This site posed a mixed chemical problem: a binder had to cover a largely nonpolar, helical patch of isoleucine, valine, alanine and methionine while accommodating the acidic and polar side chains around it. The target was an acyl carrier protein from Gammaproteobacteria, and the binder was a 91-residue minibinder. All structures and binding effects described here came from computation, with no experimental measurement.

Target sequence: MSKEILDLIAEAKEADEGSVNLGEQLDWDSIAVVTFMALLSERDISVSADGLNKCDTVDDVVALVAAKSA

Starting binder: SRGEFKRRVYAYARKARRLLRGIKPMSEEEAKRKRKEFQALAKELEKLYEEYPGDPSKTAIIEYFYNVVLSVIRKLGELDKLEEARRRLLQ

Modelled complex:
Amino acid sequence: MSKEILDLIAEAKEADEGSVNLGEQLDWDSIAVVTFMALLSERDISVSADGLNKCDTVDDVVALVAAKSA
Amino acid sequence: SRGEFKRRVYAYARKARRLLRGIKPMSEEEAKRKRKEFQALAKELEKLYEEYPGDPSKTAIIEYFYNVVLSVIRKLGELDKLEEARRRLLQ
């Protein structure tokens, strides 16, 4: 679950696989947010841009996605 | 079809990111050119929106992306005006 989400964050940022870790600042832009939403949509997971824009850390995104996956 | 939505959004996102790359201040002419490119992208997003009637999760993503692109178009217009004003002051 969280490893898969970390890799999706990296993909959305156009960063290397394995480069995104728990405990890190998210450091992404609106284009990455859009891309991440599209990646989740393919997996039938719906998160709002407002929710993602409130996330500060990688952990926040993982928690948000886990809540929408339940 | 499966994966088509993601591929379309991904392609547009990569184009937007390439257009936004800039290490130094943008000239007035470059800003106008990039503004036109983003206007074309906005039109593509309008068309994409029409391809997913009745799909609120996908249309919400497209709408957010569209608003991001409109914000960029607005900012590029402001850079154009600021550069013109700067030139007048330096004369």

The binder initially engaged the target through two helices. On helix 1, Phe5, Lys6 and Val9 gathered around target Ala38, Tyr10 lay against target Thr35, and Arg14 and Arg17 formed salt bridges at the acidic edge. On helix 3, Ile61, Tyr64, Phe65 and Val68 covered target Ser30, Val33, Val34, Met37 and Ala49.

Each mutant was made from, and compared with, the baseline, meaning the best design up to that point. Edits always refer to the binder.

## Mutant 1: V9A

With V9A, the modelled interaction got much weaker. Val9 on helix 1 had packed against target Ala38, which the new alanine only grazed, and binder Lys6 lost its contact with Ala38 too. A target alanine offers just a methyl group, so the binder probably had to supply the bulk needed to close the gap.

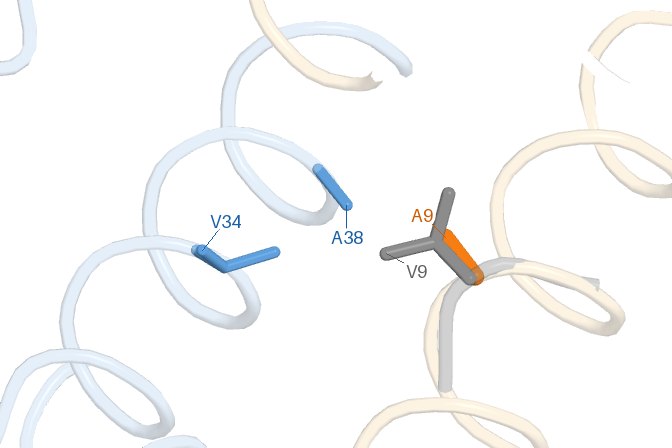
V9A near target Val34 and Ala38, with the old side chain gray, the new one orange and target residues blue. Here and below, any dashes link polar atoms that lie close in one sampled model; some don't hold up in repeat predictions, and the text doesn't count them.

## Mutant 2: R17M and K58H

Combining R17M with K58H scored far below the baseline. On helix 1, Met17 preserved the arginine's packing against target Glu14 and Ile31, but could not form its salt bridges to Glu14 and Asp29. On helix 3, His58 gave up the lysine's faint contact with target Ser41. Binder Ala16 gained target Ile31, while binder Phe5 and Lys6 lost target Ala38. Either edit could have been responsible.

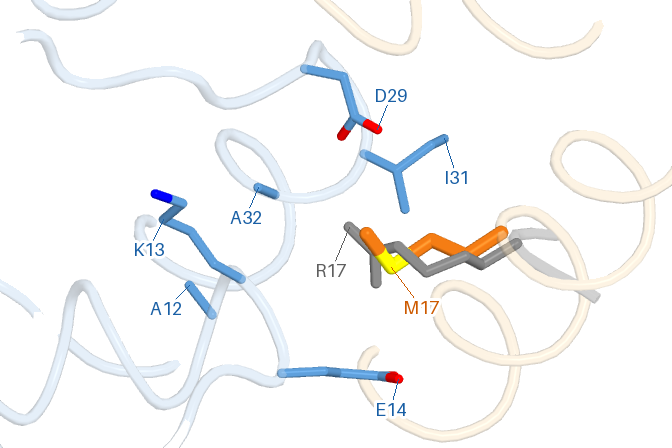
R17M with target Glu14, Asp29 and Ile31.

## Mutant 3: A13F and R14Y

The modelled interface deteriorated sharply with A13F and R14Y, both on helix 1. Binder Ala13 had lightly brushed target Ile31 and Thr35, and binder Arg14 had formed a salt bridge with target Glu14. The mutant could not be placed reliably on the target, leaving no new contacts to interpret. Crowding by two aromatic rings was one plausible cause.

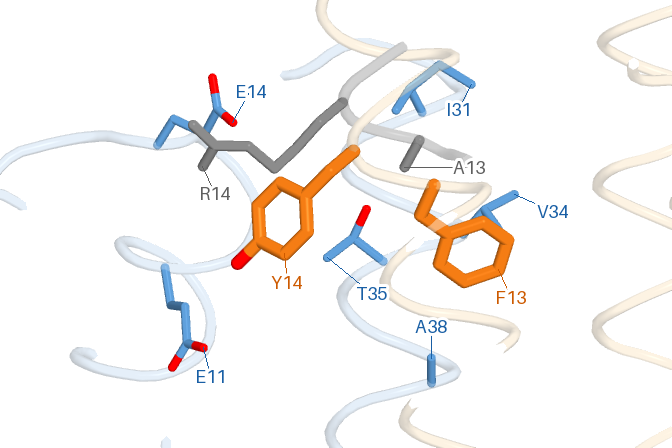
A13F and R14Y with target Glu14, Ile31 and Thr35.

## Mutant 4: F5Y and V68F

The mutant carrying F5Y and V68F was predicted to bind much worse. On helix 1, Tyr5 lost the phenylalanine's packing on target Ala38 and only skimmed Ser41, while binder Lys6 lost target Leu39. On helix 3, Phe68 retained the valine's contact with target Ser30 and added Ile31, and binder Tyr64 also reached Ser30. Gains at one end of the site evidently did not offset the cost of the pair.

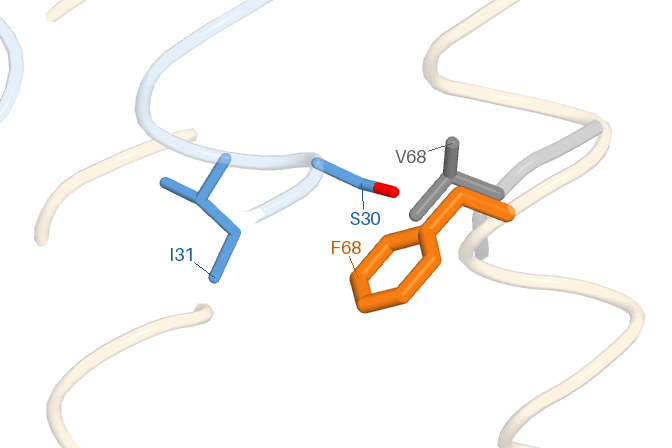
V68F with target Ser30 and Ile31.

## Mutant 5: F5H and Y64I

F5H together with Y64I greatly weakened the modelled interaction, and no dependable binding arrangement emerged. Binder Phe5 had rested on target Ala38. Tyr64, on helix 3, had spanned target Val33, Val34 and Ala49 and hydrogen-bonded to Asn53. Isoleucine has neither that reach nor a hydroxyl, although the more polar ring at position 5 may also have contributed.

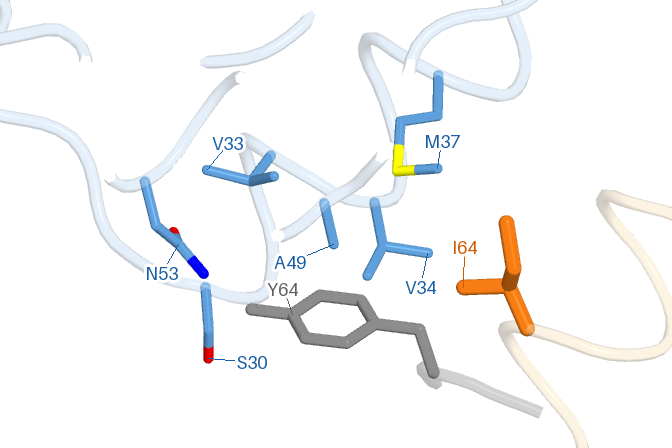
Y64I with target Val33, Val34, Ala49 and Asn53.

## Mutant 6: F5Q and I61N

Pairing F5Q with I61N made the modelled interface deteriorate severely. Binder Phe5 and Ile61 had packed on target Ala38 and Met37, respectively, and the mutant's position on the target was too uncertain to assign contacts. Both edits put amides opposite nonpolar side chains, where they would probably shed water without finding replacement hydrogen bonds.

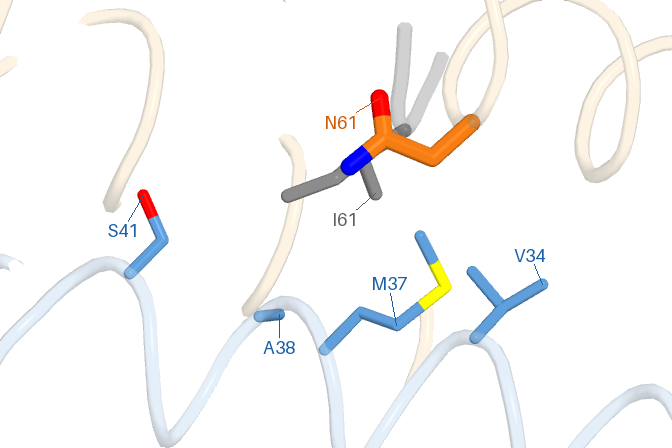
I61N with target Val34, Met37, Ala38 and Ser41.

## Mutant 7: I61S

I61S alone scored far below the baseline. Ser61 on helix 3 still touched target Met37, as the isoleucine had. Elsewhere, binder Ser57 gained target Ser41 and Ser46, a backbone hydrogen bond linked binder Gly3 to target Glu42, and binder Lys6 lost target Ala38. The likely lesson was that touching a methionine is not enough, since serine covers much less of it than isoleucine does.

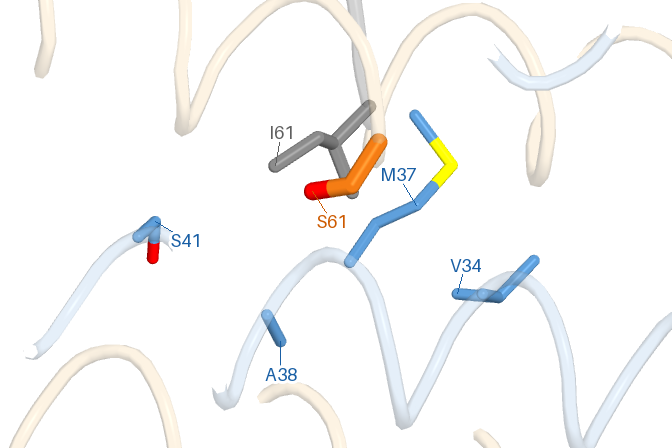
I61S with target Met37, Ala38 and Ser41.

## Mutant 8: R17N and V68L

With R17N and V68L, predicted binding was essentially unchanged, and neither edit was kept. Binder Asn17 retained contact with target Ile31 but lost the packing on Glu14 and both salt bridges. Binder Leu68 sat on target Ser30, as valine had. Unless leucine was compensating, those salt bridges contributed little overall, perhaps because exposed charges are already well solvated.

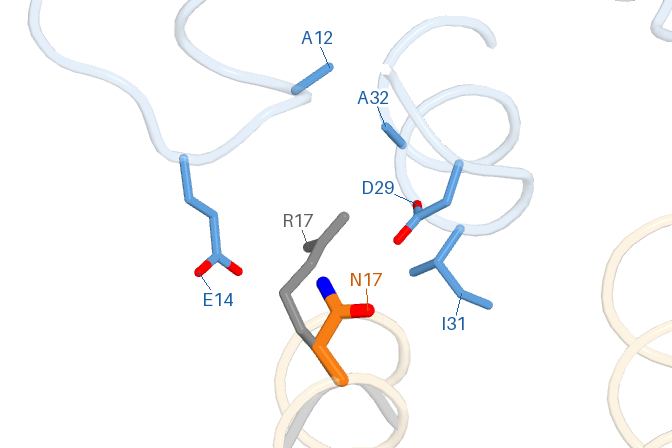
R17N with target Glu14, Asp29 and Ile31.

## Mutant 9: V9W and R17L

V9W plus R17L was predicted to bind far worse, and the model gave no trustworthy placement. Binder Val9 had fitted against target Ala38, where tryptophan may have been too large. Leucine at binder position 17 also removed the polar group facing target Glu14 and Asp29, so the two effects could not be separated.

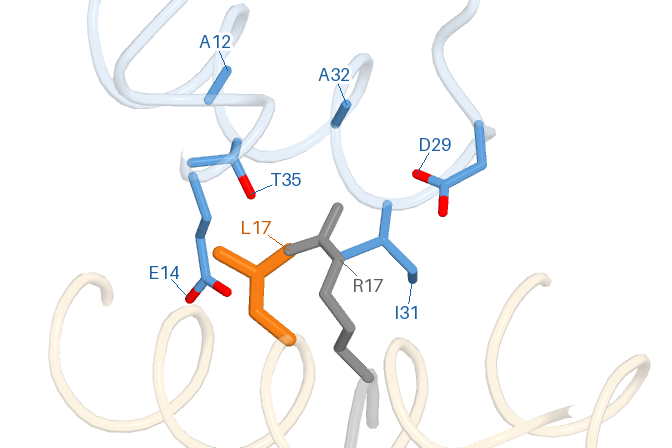
R17L with target Glu14, Asp29 and Ile31.

## Mutant 10: F65M

The modelled interaction became much weaker with F65M. On helix 3, both Phe65 and its replacement packed against target Val34, so the contacts did not explain the drop. A rigid, broad ring may have covered the valine, or supported the binder's own helices, better than a flexible methionine.

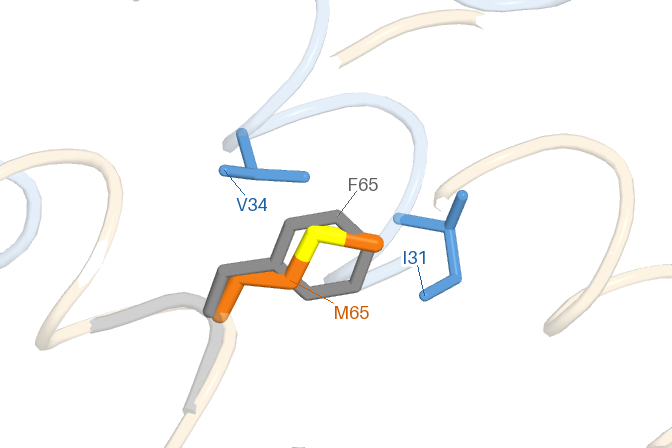
F65M with target Ile31 and Val34.

## Mutant 11: Y64Q

Y64Q scored below the baseline. Binder Gln64 kept target Ala49 but lost the tyrosine's packing on Val33 and Val34 and its hydrogen bond to Asn53. Binder Leu20 gained target Ile31, while binder Lys6 lost target Ala38. Tyrosine probably suited this spot because its ring covered nonpolar surface while holding a hydroxyl within reach of a polar partner.

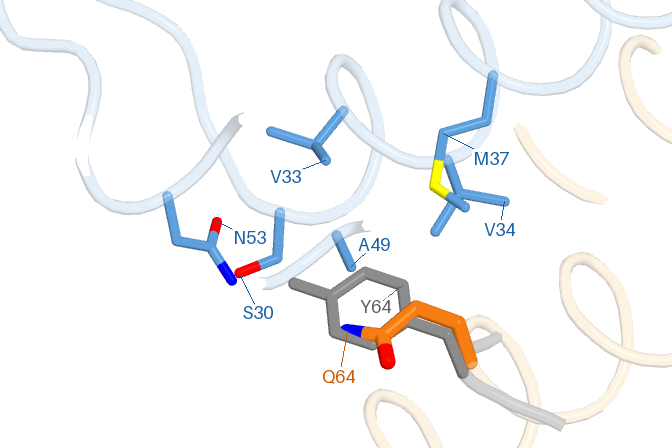
Y64Q with target Val33, Val34, Ala49 and Asn53.

## Mutant 12: K6M and I61L

The modelled interface deteriorated when K6M and I61L were combined. Binder Met6 kept the lysine's contacts with target Ala38 and Glu42 but exchanged Leu39 for Ser41. Binder Leu61 retained target Met37 and added Ala38, which binder Phe5 no longer contacted. Both new side chains were hydrophobic and reached the target, so a poorer fit in shape was possible, though the contacts singled out neither edit.

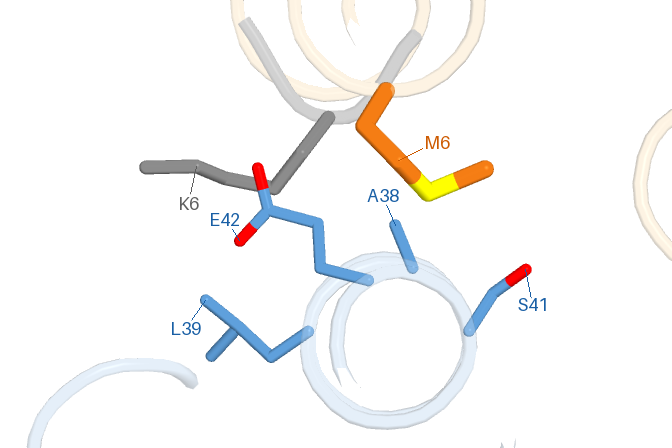
K6M with target Ala38, Leu39, Ser41 and Glu42.

## Mutant 13: K58R and F65Y

Introducing K58R and F65Y on helix 3 made predicted binding much worse, with no credible arrangement of the complex. Binder Lys58 had made only marginal contact with target Ser41, whereas Phe65 had packed on target Val34. An added hydroxyl could have been costly in that nonpolar setting, but the arginine's effect was not isolated.

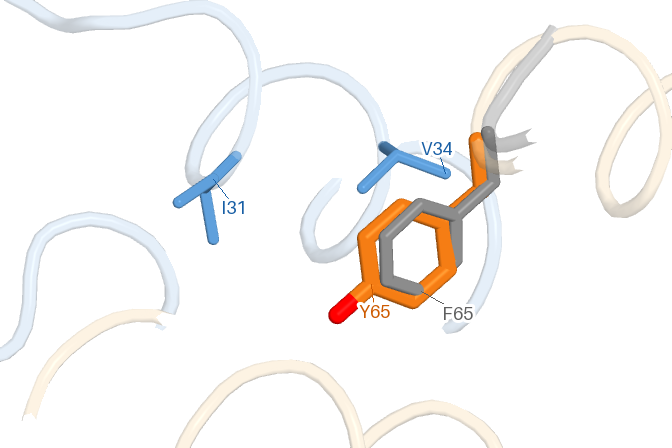
F65Y with target Ile31 and Val34.

## Mutant 14: K6V and I23M

With K6V and I23M, the modelled interaction got stronger, and both edits entered the baseline. Binder Val6 kept target Ala38 and Glu42 but let go of Leu39, and binder Phe5 lost Ala38. Binder Arg2 gained salt bridges to target Glu11 and Glu42. Loop position 23 had no lasting target contact before or after. The compact valine may have made room for Arg2 to reach the acids, although an indirect effect of Met23 remained possible.

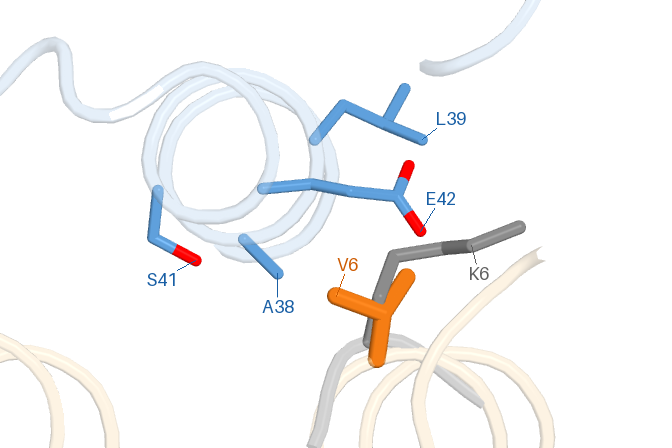
K6V with target Ala38, Leu39 and Glu42.

## Mutant 15: Y10L

Y10L improved the modelled interface and was carried forward. In the baseline, Tyr10 on helix 1 had packed against target Glu11 and Thr35, whereas leucine contacted only Thr35. The gain thus came without a new contact. A smaller aliphatic side chain may have let the helix settle more comfortably at the acidic edge.

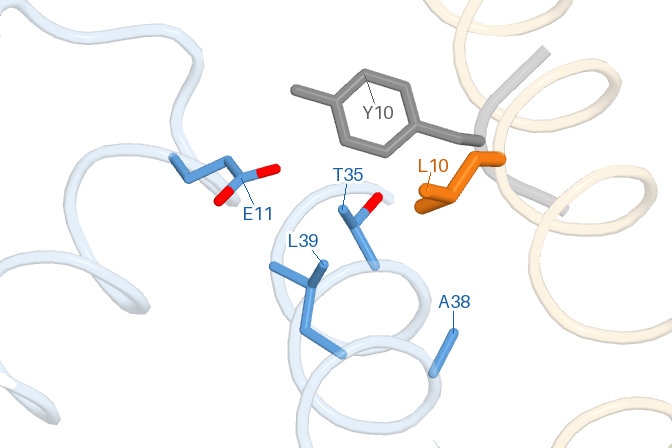
Y10L with target Glu11 and Thr35.

## Mutant 16: R17Q

R17Q scored about level with the baseline, so arginine stayed. Binder Arg17 had packed on target Glu14 and Ile31, formed salt bridges with Glu14 and Asp29, and hydrogen-bonded to the Ala12 backbone. Glutamine kept the Ile31 packing and hydrogen-bonded to Asp29, while binder Phe65 gained Ile31. As with asparagine, the result suggested that a neutral polar residue could serve here.

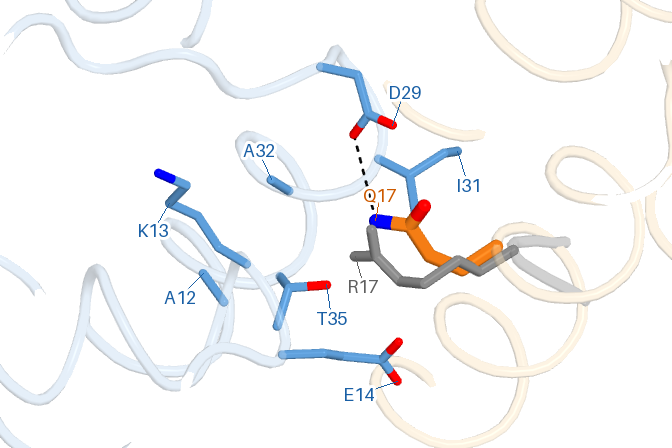
R17Q with target Ala12, Glu14, Asp29 and Ile31.

## Mutant 17: L10I

The modelled interaction held roughly steady with L10I, which was not adopted. Binder Leu10 had packed on target Thr35, while isoleucine made only glancing contacts with Glu11, Thr35 and Leu39. Close packing on Thr35 therefore seemed dispensable, consistent with the earlier gain having come from removing the tyrosine.

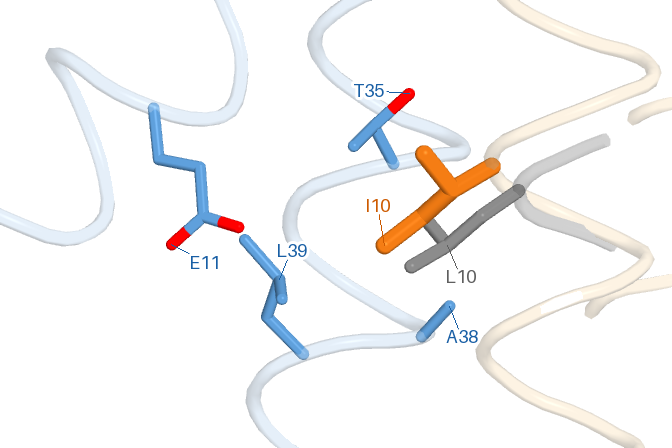
L10I with target Glu11, Thr35 and Leu39.

## Mutant 18: A13V and P25N

The mutant with A13V and P25N was predicted to bind better and became the baseline. Binder Ala13 had scarcely reached target Ile31 and Thr35, but valine packed against Ile31. Binder Phe65 also gained Ile31, while binder Leu10 lost Thr35. Loop position 25 made no steady target contact in either form. Covering Ile31 from both helices was a plausible explanation, though replacing the proline could have helped by changing the loop.

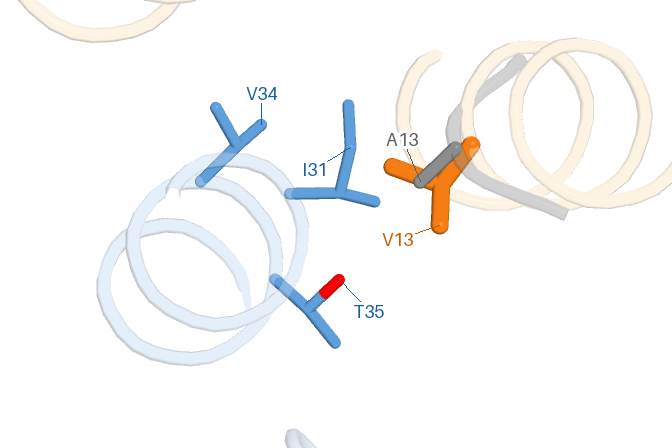
A13V with target Ile31, Val34 and Thr35.

## Mutant 19: L20R

L20R left the modelled interface about as good as before and was not retained. On helix 1, Arg20 packed on target Ile31, which leucine had only brushed. However, binder Val13 and Phe65 lost Ile31, and binder Arg17 lost its salt bridge to target Asp29. The long side chain appeared to trade existing contacts for its own.

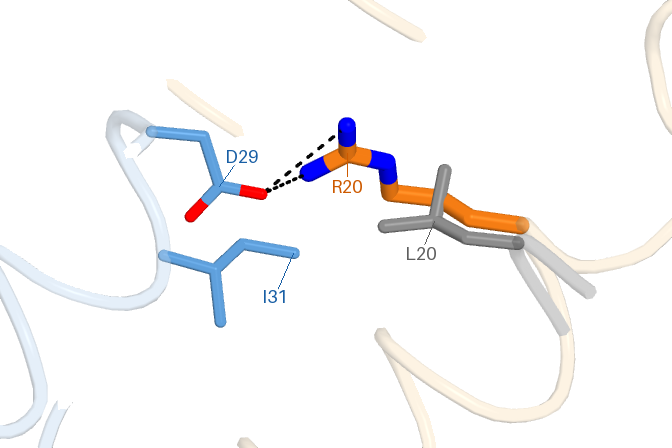
L20R with target Asp29 and Ile31.

## The resulting design

The best design overall was mutant 18, which carried K6V, Y10L, A13V, I23M and P25N. It scored far above the starting binder, and its interface was predicted with confidence.

Final binder: SRGEFVRRVLAYVRKARRLLRGMKNMSEEEAKRKRKEFQALAKELEKLYEEYPGDPSKTAIIEYFYNVVLSVIRKLGELDKLEEARRRLLQ

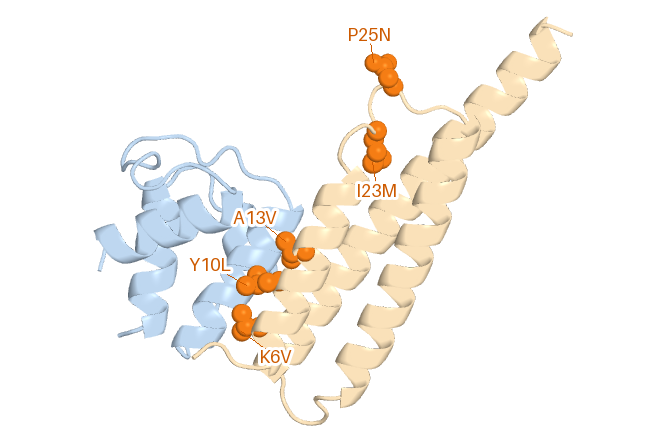
The whole final complex, with the target pale blue, the binder pale orange and side chains that differ from the start as orange spheres.

## What the predictions favored

The predictions favored a closely fitted nonpolar center, much of it supplied by binder helix 3. Ile61 covered target Met37, and Phe65 covered target Ile31 and Val34. Tyr64 spanned target Val33, Val34 and Ala49, with hydrogen bonds to Ser30 and Asn53 in the final model. Single edits supported keeping a substantial hydrophobic side chain at 61, phenylalanine at 65 and tyrosine at 64. Binder Val68 covered target Ser30, and leucine appeared tolerable there in a paired edit.

On binder helix 1, the models favored compact aliphatic residues: Val9 against target Ala38, Val13 against target Ile31, Val6 beside target Glu42, and leucine or isoleucine at position 10. The evidence was direct for positions 9 and 10, while Val6 and Val13 each arrived with a loop edit.

At the acidic rim, binder Arg2 paired with target Glu42, and binder Arg17 with target Glu14 and Asp29. Position 17 accepted neutral polar residues, so its charge seemed optional.

The clearest things to avoid were shrinking binder positions 9 or 61 and giving up the rings at 64 or 65. Large aromatics at 9, 13, 14 or 68, nonpolar residues at 17 and replacements of Phe5 also accompanied large predicted losses, but only in paired edits. Overall, the predictions favored side chains sized to fit the nonpolar patch, and extra contacts alone did not reliably improve a design.